# Mutational analysis of an antibody Fv designed against a PIN-family toxin

The target was the PIN-family toxin component of a toxin-antitoxin system from a Myxococcales bacterium. Its binding site spanned several helices and loops, with acidic, basic and nonpolar side chains.

Target sequence: MRVVVDTNVVVSALLRPGSVPARALDLLLERGALFLYDTRIVAEYRSVLARPKFRPIDPARRERLLDELLAAPPIAHVPAWPGPLLDPDDRMFVEVALASHADAVITGNLRDYPSDLGFEVLPPATLLARLESSR

Starting Fv: VH: EVKLEESGAELVRPGASVTLSCAASGYTFIKHDIHWVKQPPVGGLEWIGTLETYNGKTAYNQNFKGRATLTADKSSSTAYMELRSLTSEDSAVYYCTRDNAEDRSDLGYNYMAYWGQGTSVTVSS VL: DIQMTQSPSSLSASLGGKVTITCQSSQDIDSYVGWYQHKPGKGPRLLIHYTILLEPDIPSRFSGSGSGRDYSFSISNLEPEDTATYYCLQGYNGVATFGAGTKLELK

Co-folded model of the target and the binder:
């Protein structure tokens, strides 16, 4: 499965081991999913995870998860997508998903993503249920 | 500075409707949700509903479903709550609130961090 | 709707002590719990969101824990300004529910 992971999923997975986001990412990793990203997405992961409010995150777990999510090379050529978005920071996830032919974007905030672009937009709970039932 | 300015006190009769307003400033209105909360004279806080200002999607407490309608005017950055079929049980202070999120990557969307001053509604026969 | 059962309804405690307030949800809410302080004449104040995340300028003597359906909030080293009513809030999946509240008094 080829996925783009929204930053809020990474944050919640790291804050609460055993949470739905954490279990969904763990199962994707166990099944050899391909995590798709570019340099802008890495910069956002690092910037958000460095916020003082996220100090409860274990640094060793953070670096270990990031190493796994970023194991493949970043997508080098990501064309601009001109469609309407509420927040410009969402654009990089849509653009990478389109450029890399992702199966899905995994996000806790479905409202910010357009429909009908050729990839699914899935909350972690829906993803986890599908992964558990498709064994 | 985030500000939520609510409309003034209302005195209404049983069976009537009231519309309360919440004028937002100091942030980008469509990037944040607006919640409405009831504080009765006795008892605790009660969530009424949430308006996703970006897309107009609403969610309601079952106790208010069918009686409350949440709307917004994006051009004036103002949220509204209409509450219908009022009874004396609806006499309360009503707050509008904004979520706690810093941005889309934050976990604060489901929490009420910024509060208006409250609007007193008195229902009397 | 998801229900939140908050206990106890009231507490009496000594300065410097510790109190714990609990909330149980009617279903698994995946840590989407906030804790609020409400003092007379003031609007509610968010102390903690997502079970464990302290808001800016909230002392570390406030803490939260729990998972699934069972959540706890604690105040250690109680100070006079901690006299208030405390509420849990679930914020799971676009809906919200307050607990009934816990009135804390210091002796």
């Amino acid at each position: 499965m080829r996925v783009v992971v929204d930053t809020n999923v990474v944050v919640s997975a790291l804050l609460r081991p055993g949470s739905v986001p954490a279990r969904a990412l763990d199962l994707l990793l166990e099944r050899g999913a391909l995590f798709l990203y570019d340099t802008r997405i890495v910069a956002e992961y690092r910037s958000v995870l460095a916020r003082p409010k996220f100090r409860p995150i274990d640094p060793a777990r953070r670096e270990r998860l990031l190493d796994e999510l970023l194991a493949a090379p970043p997508i080098a050529h990501v064309p601009a997508w001109p469609g309407p978005l509420l927040d410009p920071d969402d654009r990089m996830f849509v653009e990478v998903a389109l450029a890399s032919h992702a199966d899905a974007v995994i996000t806790g905030n479905l409202r910010d993503y357009p429909s009908d672009l050729g990839f699914e937009v899935l909350p972690p709970a829906t993803l986890l249920a599908r992964l558990e039932s498709s064994r | 500075e985030v500000k939520l300015e609510e409309s003034g006190a209302e005195l209404v009769r049983p069976g009537a409707s009231v519309t309360l307003s919440c004028a937002a400033s100091g942030y980008t209105f469509i990037k944040h949700d607006i919640h409405w909360v009831k504080q009765p004279p006795v008892g605790g806080l009660e969530w009424i509903g949430t308006l996703e200002t970006y897309n107009g999607k609403t969610a309601y407490n079952q106790n208010f479903k069918g009686r409350a309608t949440l709307t917004a005017d994006k051009s004036s950055s103002t949220a509204y709550m209409e509450l219908r079929s009022l009874t004396s049980e609806d006499s309360a202070v009503y707050y509008c609130t904004r979520d706690n999120a810093e941005d889309r990557s934050d976990l604060g969307y489901n929490y009420m961090a910024y509060w208006g001053q409250g609007t007193s509604v008195t229902v009397s026969s | 709707d998801i229900q939140m059962t908050q206990s106890p309804s009231s507490l009496s405690a000594s300065l410097g002590g510790k109190v714990t307030i609990t909330c149980q949800s009617s279903q698994d809410i995946d840590s989407y719990v906030g804790w609020y302080q409400h003092k007379p004449g003031k609007g509610p104040r968010l102390l903690i969101h997502y079970t464990i995340l302290l808001e800016p300028d909230i002392p570390s003597r406030f803490s939260g824990s729990g998972s699934g359906r069972d959540y706890s909030f604690s105040i250690s080293n109680l100070e006079p300004e901690d006299t208030a009513t405390y509420y849990c809030l679930q914020g799971y999946n676009g809906v919200a529910t307050f607990g009934a509240g816990t009135k804390l008094e210091l002796k």

Binder residues are marked HC (heavy chain) or LC (light chain), and unmarked residues belong to the target. Numbering runs sequentially along each chain and follows no antibody scheme. All structures and binding changes were computed, and none was confirmed experimentally.

In the starting model, the heavy chain's third complementarity-determining loop (CDR-H3) lay against Asp6, Glu44, Arg51 and Asp90, while the light chain lay over Leu15 and Arg16. Each variant was built on, and compared with, the running best.

## 1. HC S105K

The HC S105K variant's predicted affinity for the target was roughly maintained. In CDR-H3, the serine had packed against Thr7 and Val48 and hydrogen-bonded to Glu44. The longer, cationic lysine formed salt bridges with Asp6, Glu44 and Asp90, but neighbouring HC Arg104 lost its own bridge to Asp90, which may have offset the gain. The starting design remained the running best.

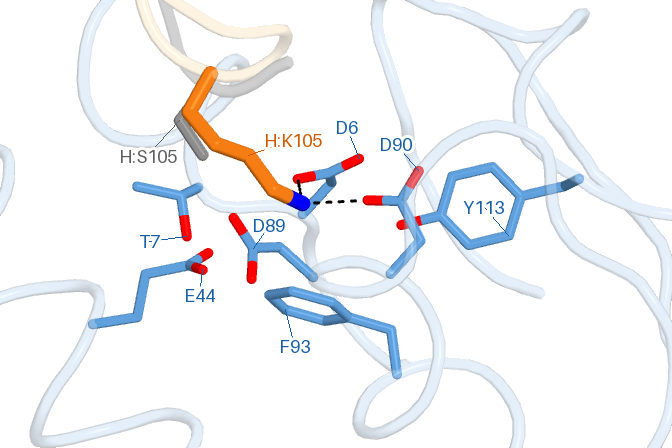
HC S105K near Asp6, Glu44 and Asp90, with the old side chain in gray, the new one in orange and target residues in blue. Each close-up shows one of several predicted models, with close polar atoms joined by dashes; the text follows the consensus of the predictions, so the two can differ.

## 2. HC R104T/LC I52V

In our computational screen, HC R104T/LC I52V was predicted to weaken binding greatly. HC Arg104 had formed salt bridges with Asp6, Glu44 and Asp90, and LC Ile52 in CDR-L2 had packed against Arg16. The variant could not be placed reliably on the target. Threonine lacks arginine's charge and reach, a plausible cause, although the smaller valine may have contributed.

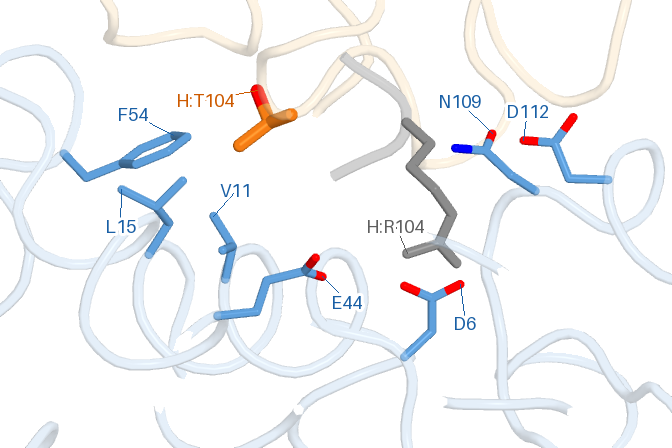
HC R104T with Asp6, Glu44 and Asn109, the variant superimposed on the earlier design's pose.

## 3. HC E52Y/S105K/Y109R and LC A96L

Per the model, binding moved upward after HC E52Y/S105K/Y109R and LC A96L. The pose shifted, and HC Lys105 paired with Asp6 and Asp90. In CDR-H3, HC Tyr109 had rested on Asn109 and Arg111, whereas its arginine replacement formed salt bridges with Asp87 and Asp112. In CDR-H2, HC Glu52 had only grazed Arg111, whereas the tyrosine packed against Leu86. LC position 96 made no stable contact either way.

Added charge pairing and nonpolar packing probably outweighed the loss of the bridge between HC Asp33 and Arg111, though no single mutation could be credited. All four were carried forward.

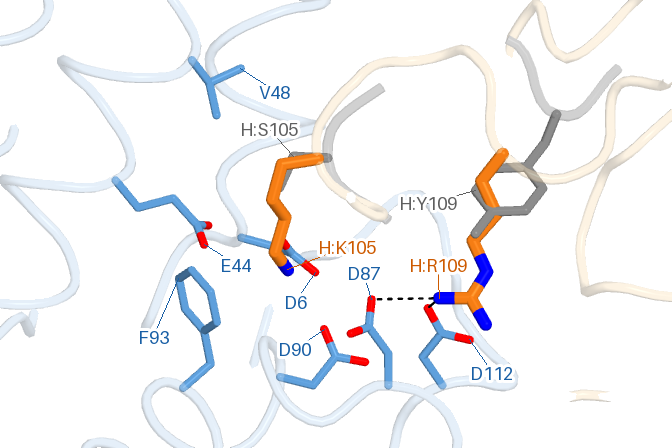
HC S105K and HC Y109R with Asp6, Glu44, Asp87, Asp90 and Asp112.

## 4. HC Y54L and LC Y50S/I52M/L53H

Far weaker binding was computed for HC Y54L and LC Y50S/I52M/L53H. HC Tyr54 in CDR-H2 had covered Leu86 and Pro88. In CDR-L2, LC Tyr50 had hydrogen-bonded to Ser12 and packed against Leu15 and Arg16, with LC Ile52 and LC Leu53 also touching Leu15. No dependable pose emerged, perhaps because two aromatic rings were removed while the packing around Leu15 was being reshaped.

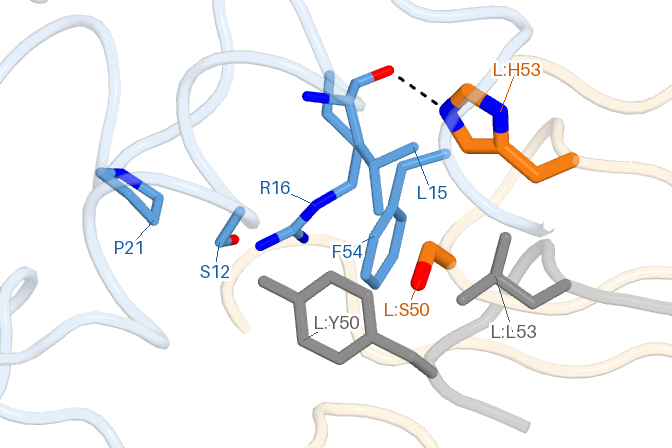
LC Y50S and LC L53H with Ser12, Leu15, Arg16 and Phe54.

## 5. HC H32N

The HC H32N variant's modelled affinity was about the same. Neither histidine nor asparagine at this CDR-H1 position touched the target consistently. Elsewhere, HC Asp103 exchanged Arg51 for Lys53 as its salt-bridge partner, apparently an even trade. The mutation was not adopted.

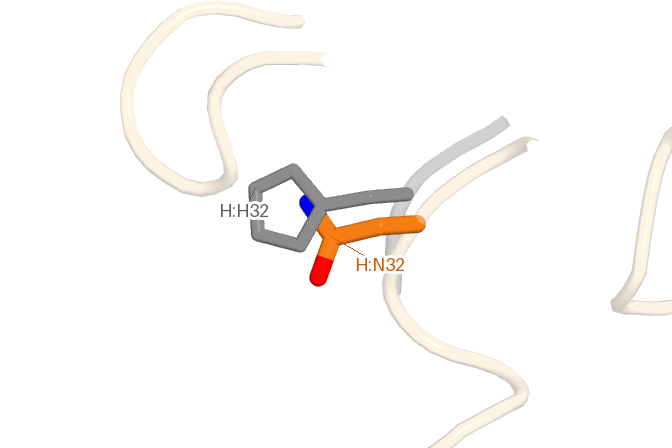
HC H32N, with no target residue near enough to be shown.

## 6. HC R109A/LC L53Q

Our screen predicted that HC R109A/LC L53Q would sharply weaken binding. Alanine could not replace the salt bridges from HC Arg109 to Asp87 and Asp112, and glutamine put a polar amide where LC Leu53 had met Leu15. The binding mode became uncertain, and either loss could have been responsible.

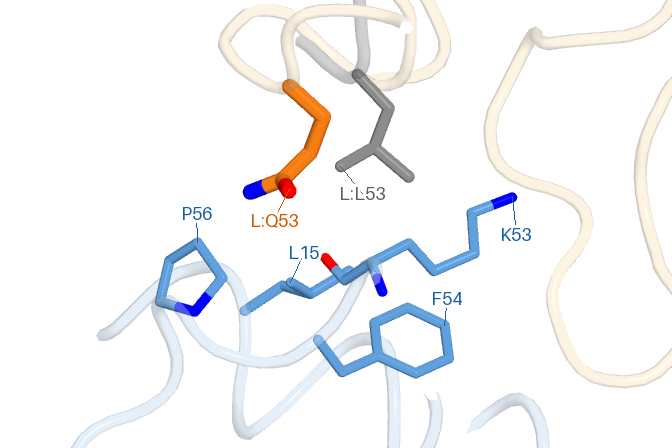
LC L53Q with Leu15, Lys53, Phe54 and Pro56.

## 7. HC Y52L/Y54R and LC D28W/Y50T

Modelled binding fell steeply after HC Y52L/Y54R and LC D28W/Y50T. The mutations removed both CDR-H2 tyrosines from Leu86 and the CDR-L2 tyrosine from Ser12, Leu15 and Arg16. LC Asp28 in CDR-L1 had only brushed Ala125. No trustworthy complex was obtained, which suggested a need for aromatic packing without showing which ring mattered.

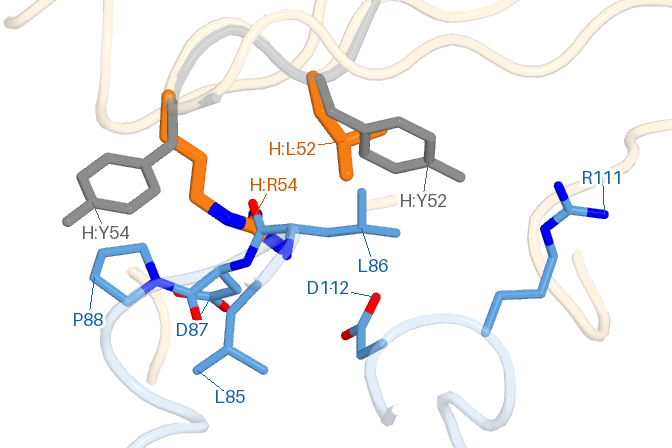
HC Y52L/Y54R with Leu86, Pro88 and Arg111, the variant overlaid on the earlier design's pose.

## 8. LC G94K

For LC G94K, the computation gave weaker binding. The CDR-L3 glycine had lain at the edge of Arg111, and the lysine found no steady partner. HC Asn55 and HC Lys57 lost their packing on Leu86, and HC Arg109 came close to the like-charged Arg111. Extra positive charge may have been unwelcome here, but any effect appeared indirect.

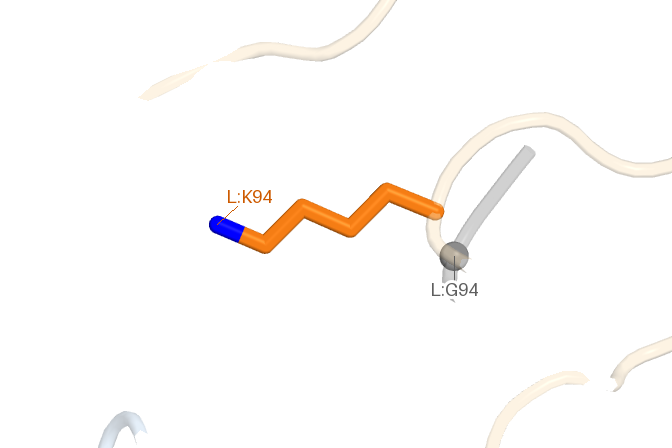
LC G94K, the old binder superimposed on the new pose, with no target residue in drawing range.

## 9. LC I52N

The LC I52N variant's predicted affinity decreased greatly. The isoleucine had packed against Leu15 and Arg16. Asparagine hydrogen-bonded to Arg16 instead, while LC Ser31 and the backbone of framework residue LC Gly66 lost their hydrogen bonds to that arginine. This single mutation suggested that isoleucine's shape and hydrophobicity helped to seat Arg16 among its polar partners.

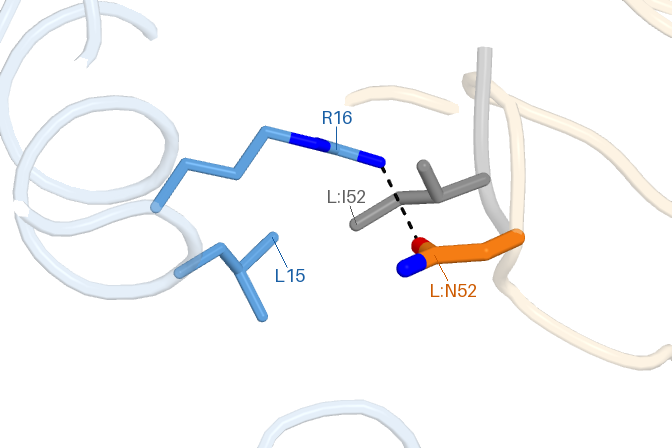
LC I52N with Leu15 and Arg16.

## 10. HC D103Y/R109Y

In the screen, HC D103Y/R109Y was predicted to weaken binding severely. Both CDR-H3 residues had formed salt bridges, HC Asp103 with Arg51 and HC Arg109 with Asp87 and Asp112. HC Tyr103 merely skimmed Lys53, and the restored HC Tyr109 made no lasting contact. HC Lys105 also lost its bridges to Asp6 and Asp90. Neutral rings seemed poor substitutes in this charged region.

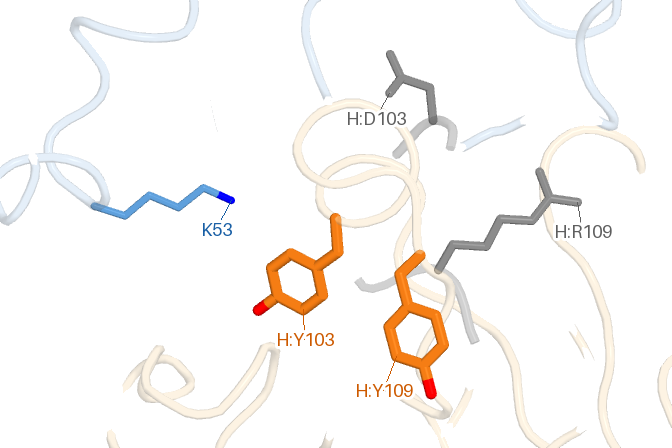
HC D103Y/R109Y with Lys53, the old binder overlaid on the new pose.

## 11. HC D106E

According to the model, binding moved far downward after HC D106E. Glutamate kept the CDR-H3 aspartate's salt bridges to Arg51 and Lys53 and added packing against Arg51 and Phe54, so local contacts did not explain the decline. Elsewhere, HC Lys105 traded Asp6 for Glu44, and LC His49 lost its hydrogen bond to Lys53. The extra methylene group may have displaced a closely fitted loop.

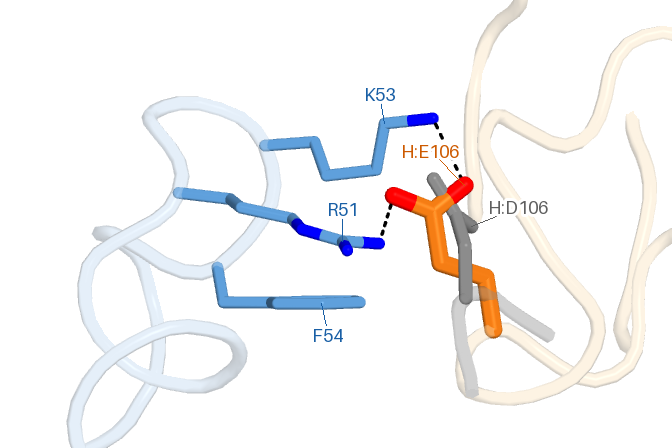
HC D106E with Arg51, Lys53 and Phe54.

## 12. HC Y54F/L107I/G108D and LC Y32W

Weaker binding was computed for HC Y54F/L107I/G108D and LC Y32W. HC Phe54 kept Leu86 but lost Pro88, and HC Ile107 in CDR-H3 kept Val11 but lost Asn8. In CDR-L1, LC Trp32 did not reproduce the tyrosine's packing on the target's Gly108. HC Asp108 formed a salt bridge with Lys53, which the glycine had hardly reached, but this apparently did not compensate for the reduced packing.

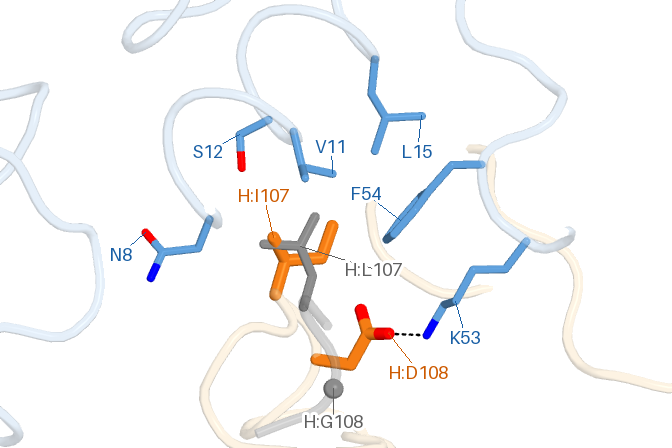
HC L107I/G108D with Asn8, Val11 and Lys53.

## 13. HC Y52F/G108D and LC D30Y/Y50H

Predicted affinity decreased markedly in the HC Y52F/G108D and LC D30Y/Y50H variant. HC Tyr52 had packed on Leu86, HC Gly108 had lain near Lys53, and LC Asp30 in CDR-L1 had touched Pro21. Histidine offered a smaller, more polar ring than LC Tyr50 to Leu15 and Arg16. The model settled on no credible orientation, so the four effects could not be separated.

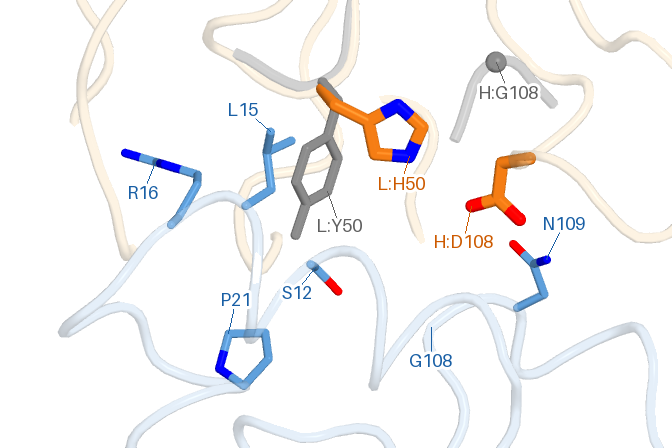
HC G108D and LC Y50H with Ser12, Leu15 and Arg16, the variant superimposed on the earlier design's pose.

## 14. HC Y54N/LC Y50E

Our screen predicted that HC Y54N/LC Y50E would weaken binding considerably. HC Asn54 only grazed Leu86 and Asp112, where the tyrosine had packed on Leu86 and Pro88. LC Glu50 gave up the tyrosine's contacts with Ser12 and Leu15 and, despite its complementary charge, scarcely reached Arg16. Broad rings appeared to suit these surfaces better than small polar groups.

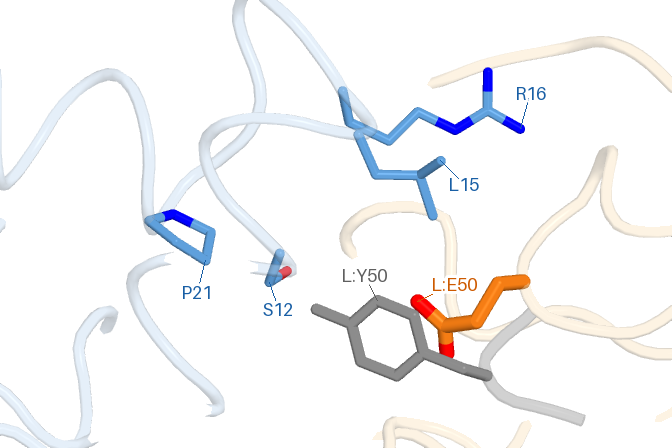
LC Y50E with Ser12, Leu15, Arg16 and Pro21.

## 15. HC T53P/LC Y32K

Per the model, binding moved strongly upward after HC T53P/LC Y32K. Neither new residue contacted the target steadily, and the packing of LC Tyr32 on the target's Gly108 was lost. In CDR-H1, however, HC Ile30 and HC Lys31 now packed against Leu86 and HC Asp33 regained Arg111, while HC Asn55 released Leu85 and Leu86. Proline may have constrained CDR-H2 in a favourable shape, but its effect was not isolated from the lysine's. Both mutations entered the running best.

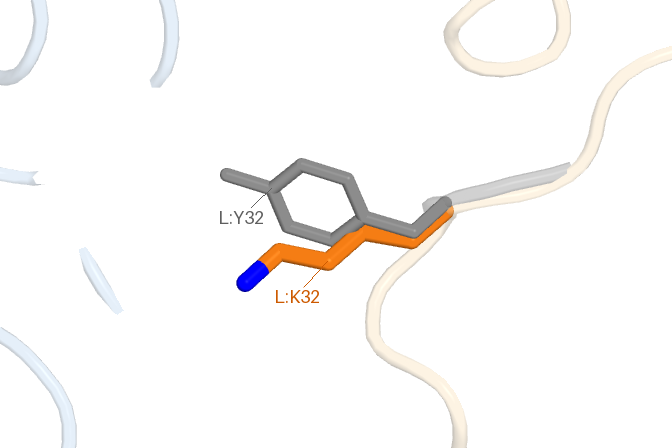
LC Y32K, the old binder overlaid on the new pose, with no target residue close enough to appear.

## 16. HC H32N

On this background, tighter binding was computed for HC H32N. The CDR-H1 position again made no stable target contact. LC His49 gained a hydrogen bond to Lys53, while HC Asp106 lost its salt bridge to that lysine, and these changes did not explain the improvement. Because the same mutation had been neutral in variant 5, its benefit probably depended on the intervening mutations, perhaps through the adjacent residues now touching Leu86. It was retained.

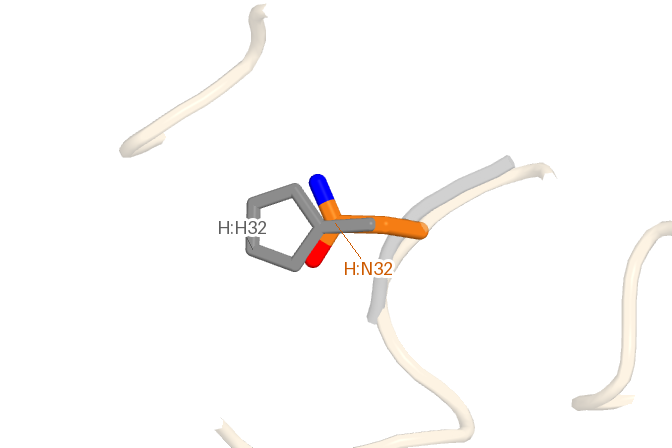
HC H32N, with no target residue within drawing distance.

## The resulting design and the requirements of the site

Variant 16 was the best design overall, carrying HC H32N/E52Y/T53P/S105K/Y109R and LC Y32K/A96L. It was predicted to bind far more strongly than the starting Fv, and its interface was modelled with confidence.

Final Fv: VH: EVKLEESGAELVRPGASVTLSCAASGYTFIKNDIHWVKQPPVGGLEWIGTLYPYNGKTAYNQNFKGRATLTADKSSSTAYMELRSLTSEDSAVYYCTRDNAEDRKDLGRNYMAYWGQGTSVTVSS VL: DIQMTQSPSSLSASLGGKVTITCQSSQDIDSKVGWYQHKPGKGPRLLIHYTILLEPDIPSRFSGSGSGRDYSFSISNLEPEDTATYYCLQGYNGVLTFGAGTKLELK

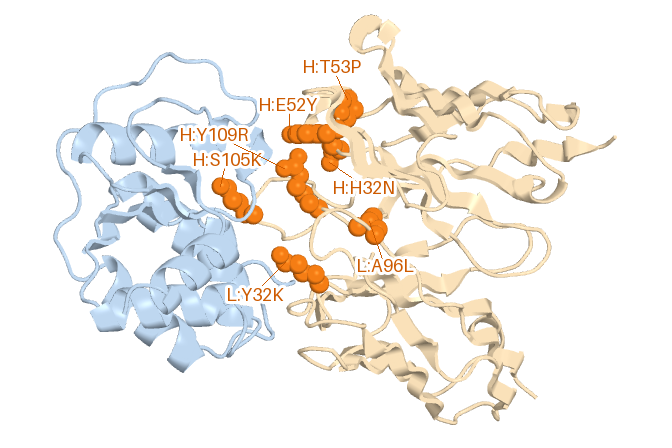
The final complex, with the target in pale blue, the binder in pale orange and the side chains that differ from the start as orange spheres.

The predictions favoured a CDR-H3 whose charges complemented the site. HC Lys105 paired with Asp6, Glu44 and Asp90, HC Arg104 and HC Arg109 with Asp112, and HC Asp103 with Arg51. Beside them, HC Leu107 packed on Asn8, Val11 and Ser12, and HC position 106 preferred aspartate to the longer glutamate.

On the flanks, the predictions favoured aromatic and aliphatic packing. LC Tyr50, LC Ile52 and LC Leu53 covered the surface formed by Leu15, Arg16 and Phe54. HC Tyr54, HC Ile30 and HC Lys31 lay against Leu86, while HC Tyr52 and HC Asp33 engaged Arg111. HC Asn32 and the combination of HC Pro53 with LC Lys32 were also favoured, despite making no steady contact.

The clearest mutations to avoid were LC I52N, HC D106E and, less severely, LC G94K, each tested alone. Variants that removed CDR-H3 charges or replaced the interface tyrosines also fared poorly, although always with several mutations at once. A new salt bridge or hydrogen bond did not by itself improve predicted binding, and was best weighed against the contacts it displaced.